# A nanobody against a RusA family endonuclease

A tryptophan near the end of the target's chain marked this site, amid β-strands carrying both hydrophobic and charged side chains. The target was a RusA family crossover junction endodeoxyribonuclease from Bacillales, and the binder a 121-residue nanobody.

Target sequence: MHKLFIPIVPMGAVRTTQKQKFVDERAKRYFTYKQHIALLAKQHIKMPSANPILADITFYMPIPNSWSQKKKERYNGAIHKSKPDIDNLIKGLFDSLNKIAWKDDNQVYEVHSKKIYSFNPGIGVEIWESEEEY

Starting nanobody: QVQLVESGGGMVQPGGSLRLSCAASGFTVREYGMSWVRRAPGKGPEWVSYIPSFLGFKDYADSVKGRFTISRDNAKNTLYLQMNSLKPEDTALYYCARDNPFTYQGDYDIWGQGTQVTVSS

All structures and binding outcomes were computed, not measured. Numbering runs sequentially along each chain, without an antibody scheme.

At the start, the binder's CDR2 lay around that tryptophan, target W128, while CDR3 ran beside the target's first strand. Each candidate was made from, and compared with, the best design so far, called the reference.

## F54R

Binder F54, in CDR2, rested against target H112. F54R was predicted to leave binding about unchanged and was not kept. The arginine formed a salt bridge with target D56 but lay against the positive K114, and neighbouring binder residues lost some packing, so gains and costs may have cancelled.

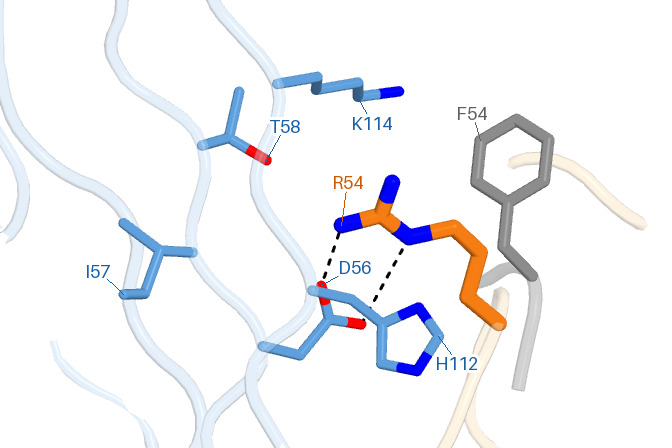
F54R near target D56, H112 and K114, with the old side chain gray, the new one orange and target residues blue. Dashes in these pictures mark polar contacts in a single prediction; a bond that most other predictions lack is treated as absent in the text.

## F57L + Y104P

Binder F57, in CDR2, touched target L54 and W128; Y104, in CDR3, touched target L4 and H44 and hydrogen-bonded to the F5 backbone. Predicted binding moved upward, and the pair became the reference. L57 kept the same partners, P104 kept only H44, and binder D99 no longer sat near the like-charged target E126. Reduced repulsion may have helped, but neither change was tested alone.

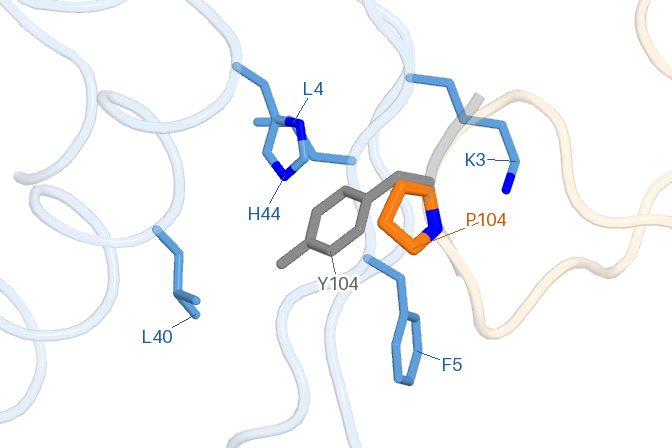
Y104P beside target L4, F5 and H44.

## L55R

Binder L55, in CDR2, lay against target D56 and H112. L55R left the modelled interaction essentially alone and was set aside. The arginine only grazed H112, forming no salt bridge with D56.

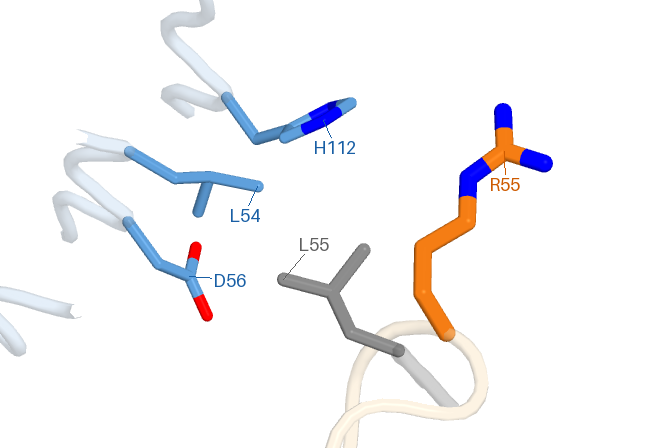
L55R near target L54, D56 and H112.

## L55I

The same leucine, beside target D56 and H112, next became isoleucine. Predicted binding held steady, and leucine stayed. I55 also reached target L54 and W128, but these extra contacts brought no evident benefit.

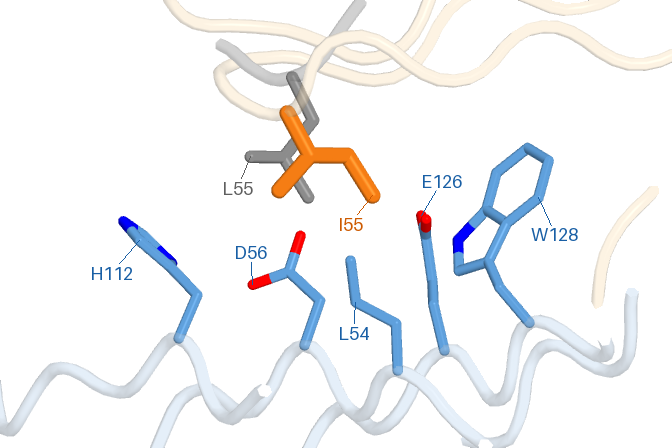
L55I among target L54, D56, H112 and W128.

## F102I

Binder F102, in CDR3, nestled against target F5, Y60 and N120. Following F102I, the complex was predicted to be far less stable, and the reference stood. The candidate could not be placed reliably; a branched aliphatic chain may substitute poorly for a flat ring among aromatic neighbours.

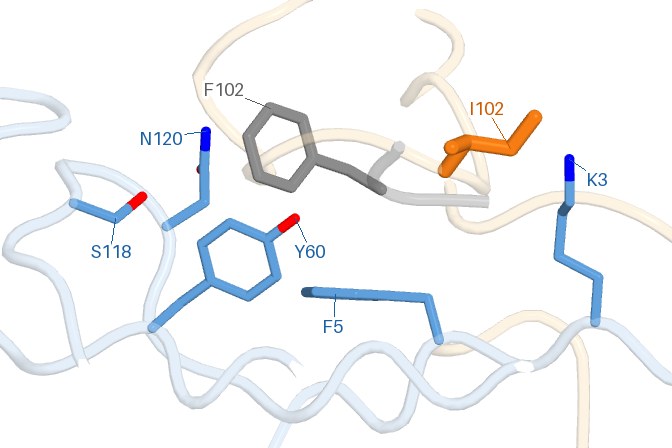
F102I beside target F5, Y60 and N120.

## D99W

Binder D99, in CDR3, touched target K3 and formed a salt bridge with it. Once D99W was made, the computed interaction was severely undermined, so aspartate stayed. No dependable arrangement emerged, and either lost charge or added bulk could have been responsible.

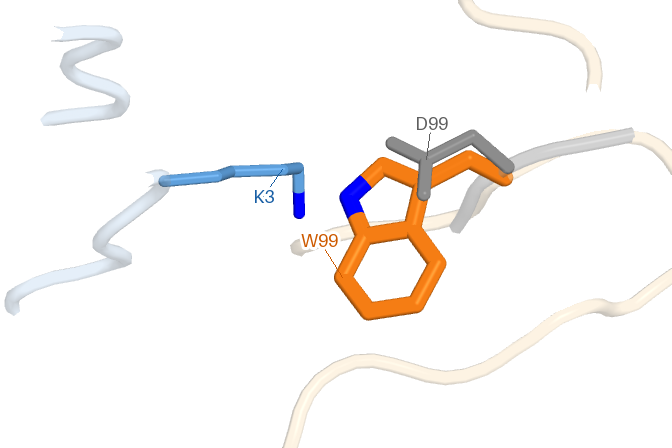
D99W overlaid on the earlier pose, beside target K3.

## D99N

D99N replaced the binder's partner for target K3 with a neutral amide of similar size. It was predicted to make a far poorer binder and was dropped. Its placement was uncertain even without added bulk, suggesting that the charge mattered.

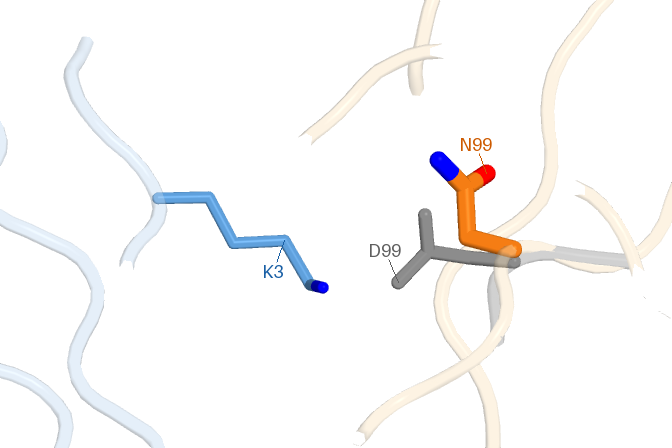
D99N overlaid on the earlier pose, beside target K3.

## D99E

D99E kept the negative charge that paired with target K3 but added a methylene group. Predicted binding went sharply downward, leaving the reference in place. Again no trustworthy complex emerged. Charge alone was apparently insufficient, and aspartate's shorter reach probably mattered too.

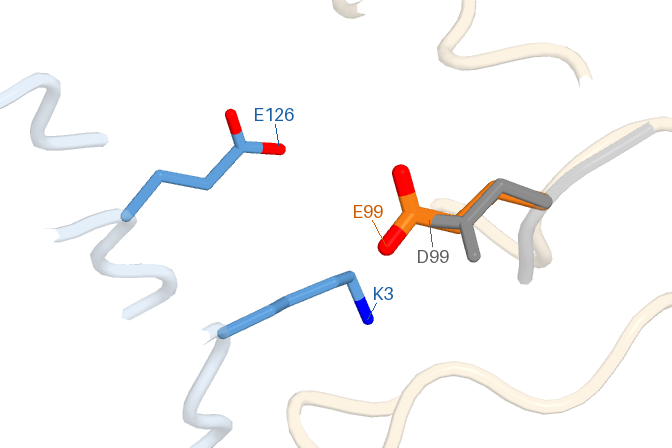
D99E overlaid on the earlier pose, near target K3 and E126.

## F54R + P104H

In the reference, binder F54 had no consistent target contact, and P104 touched target H44. Together these changes strengthened the predicted interaction, and both were carried forward.

R54 formed a salt bridge with target D56, though close to K114. H104 touched target L4 and H44 and hydrogen-bonded to H44 and the F5 backbone, while binder Q105 gained hydrogen bonds to the target K3 backbone. Histidine can donate hydrogen bonds where proline cannot, a plausible advantage, but F54R had been tested alone only in a different background, so the credit remained shared.

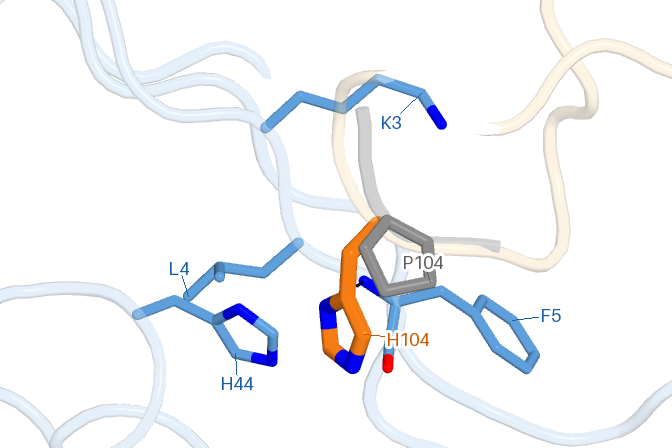
P104H beside target K3, L4, F5 and H44.

## K58Q + D99H

Binder K58, in CDR2, only brushed target W128, while D99 paired with target K3. When both changes were introduced, predicted binding declined steeply, and neither was kept. The candidate had no reliable placement. Losing aspartate was the likelier cause, given the earlier single changes.

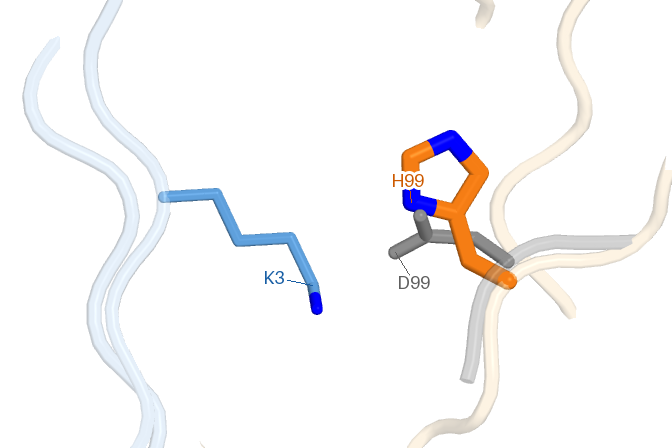
D99H overlaid on the earlier pose, beside target K3.

## D59F

Binder D59, in CDR2, leaned on target W128. Following D59F, the modelled complex was far less stable, and the change was discarded. Phenylalanine still touched W128, while binder D99 came near target E126 again. That repulsion may have contributed, but the contacts did not readily explain so large a loss.

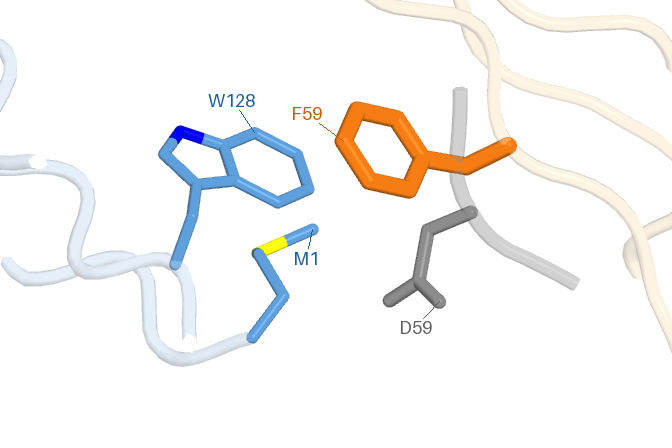
D59F near target M1 and W128.

## T103W + Q105M

Binder T103 and Q105, in CDR3, both made backbone hydrogen bonds with target K3, and Q105 also packed against it. With both replaced, the predicted interaction was badly undermined, and the reference stood. No convincing complex formed in the model, perhaps because the new side chains disturbed the close approach of the backbones.

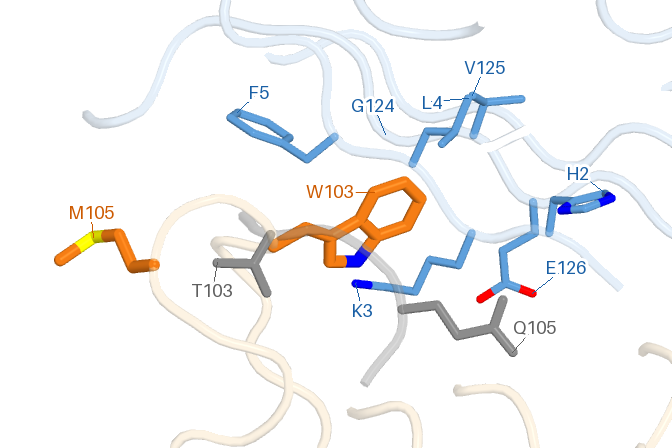
T103W + Q105M overlaid on the earlier pose, along target H2, K3, L4 and F5.

## D99W + T103Q

Binder D99 and T103 engaged target K3 through a salt bridge and a backbone hydrogen bond, respectively. The pair of changes was predicted to give a far poorer binder and was rejected. Its position on the target was unresolved. D99W had already been damaging alone, so little could be inferred about T103Q.

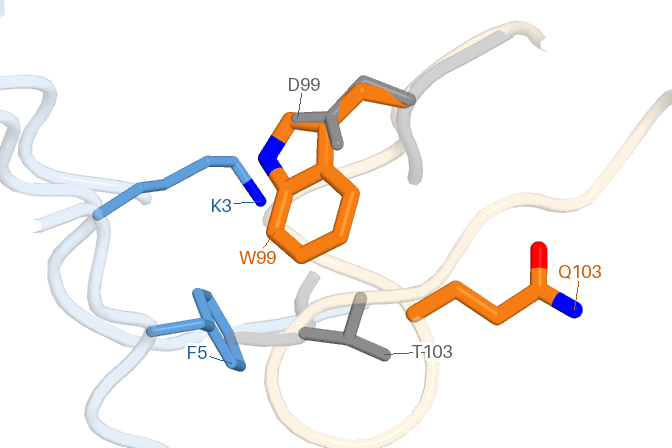
D99W + T103Q overlaid on the earlier pose, near target K3 and F5.

## F102D + T103R

Binder F102 touched target F5, Y60 and N120, and T103 bonded to target K3. With charges at both positions, predicted binding fell steeply, and neither change survived. No reliable geometry emerged. A carboxylate among aromatic rings and an arginine near a lysine were both plausible liabilities.

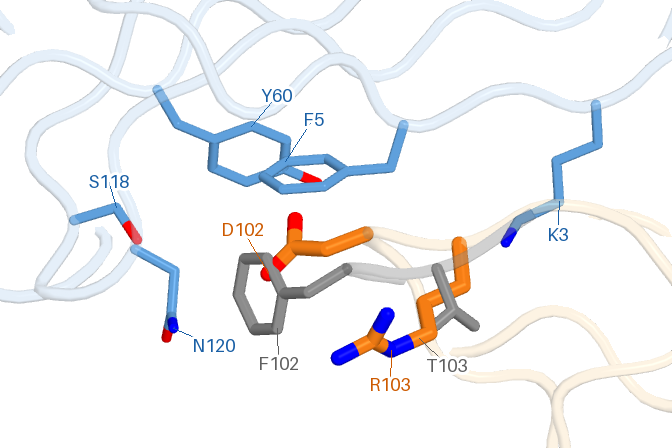
F102D + T103R overlaid on the earlier pose, near target K3, F5, Y60 and N120.

## T103G

T103G removed the side chain from a binder residue that held target K3 through a backbone hydrogen bond. It strengthened the computed interaction and became the reference. G103 preserved that bond, and binder Q105 gained contact with target M1. Glycine's small size or flexibility may have let the loop settle against the strand.

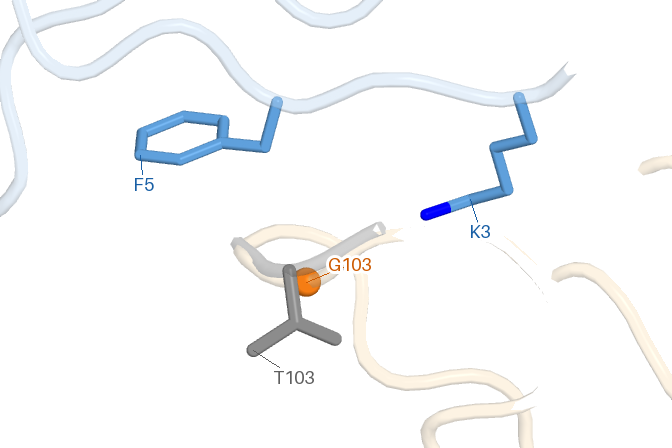
T103G beside target K3 and F5.

## P52N

Binder P52, in CDR2, sat against target W128. When P52N was introduced, predicted binding improved greatly, and the change was kept. N52 retained the W128 contact and hydrogen-bonded to target D56 and E126. Binder R54 gained packing against target H112 and S113, while L55 lost contact with D56. The amide probably supplied donors that these carboxylates could not find in proline.

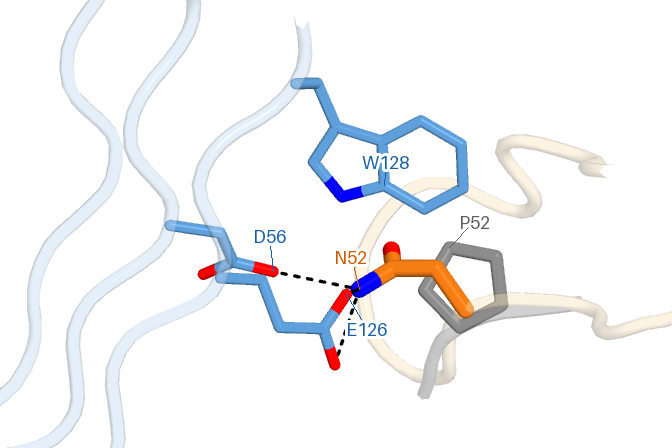
P52N among target D56, E126 and W128.

## F102G

F102G removed the binder ring that met target F5, Y60 and N120. The complex was predicted to be less stable, so phenylalanine stayed. G102 scarcely reached F5, and binder Q105 lost hydrogen bonds to the backbones of target M1 and K3, suggesting that the ring also steadied the loop.

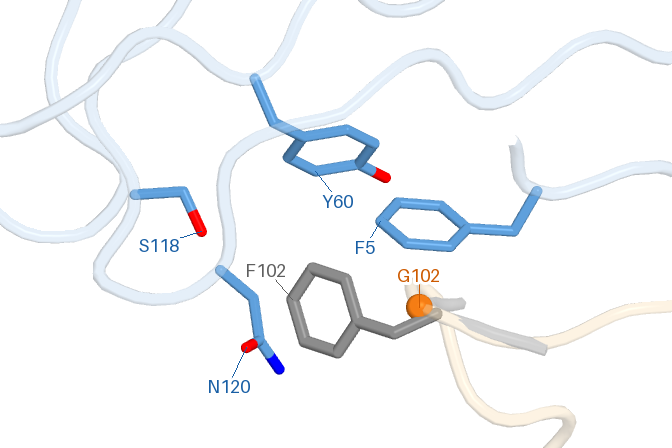
F102G near target F5, Y60 and N120.

## The final design

The best design carried P52N + F54R + F57L + T103G + Y104H and was predicted to bind far better than the start, with a confidently modelled interface.

Final nanobody: QVQLVESGGGMVQPGGSLRLSCAASGFTVREYGMSWVRRAPGKGPEWVSYINSRLGLKDYADSVKGRFTISRDNAKNTLYLQMNSLKPEDTALYYCARDNPFGHQGDYDIWGQGTQVTVSS

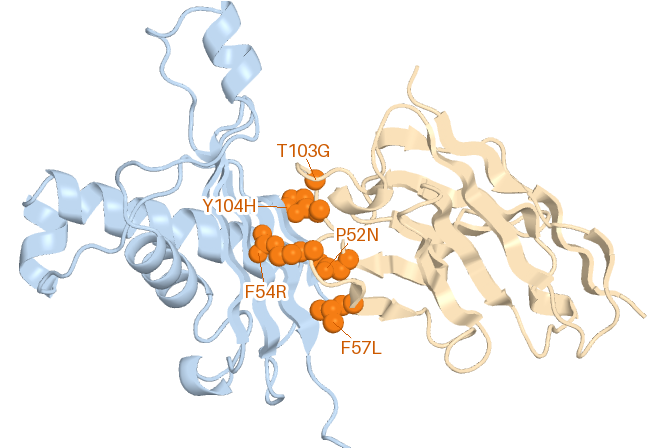
The final complex, with the target pale blue, the binder pale orange and side chains that differ from the start as orange spheres.

## What the target wanted

In CDR2, the predictions favored hydrogen-bond donors facing the target's acids: Y50 toward E126, N52 toward both D56 and E126, and R54 toward D56, although that arginine was neutral when tried alone. Binder Y50, N52, L57 and D59 surrounded target W128, while L55 and L57 covered target L54. Binder position 55 tolerated both isoleucine and arginine.

In CDR3, they favored backbone hydrogen bonds from N100, G103 and Q105 to target K3, with glycine preferred to threonine at 103. The binder's aromatic F102 suited target F5 and Y60, and its H104 combined packing against target L4, L40 and H44 with a hydrogen bond to the F5 backbone. Aspartate was preferred at binder position 99 over every replacement tried, although its salt bridge to K3 was not among the final model's contacts.

The predictions argued against replacing binder D99, even conservatively, removing the ring at 102, or putting phenylalanine at 59. Larger side chains at 103 also warranted caution, though they were tested only alongside other changes.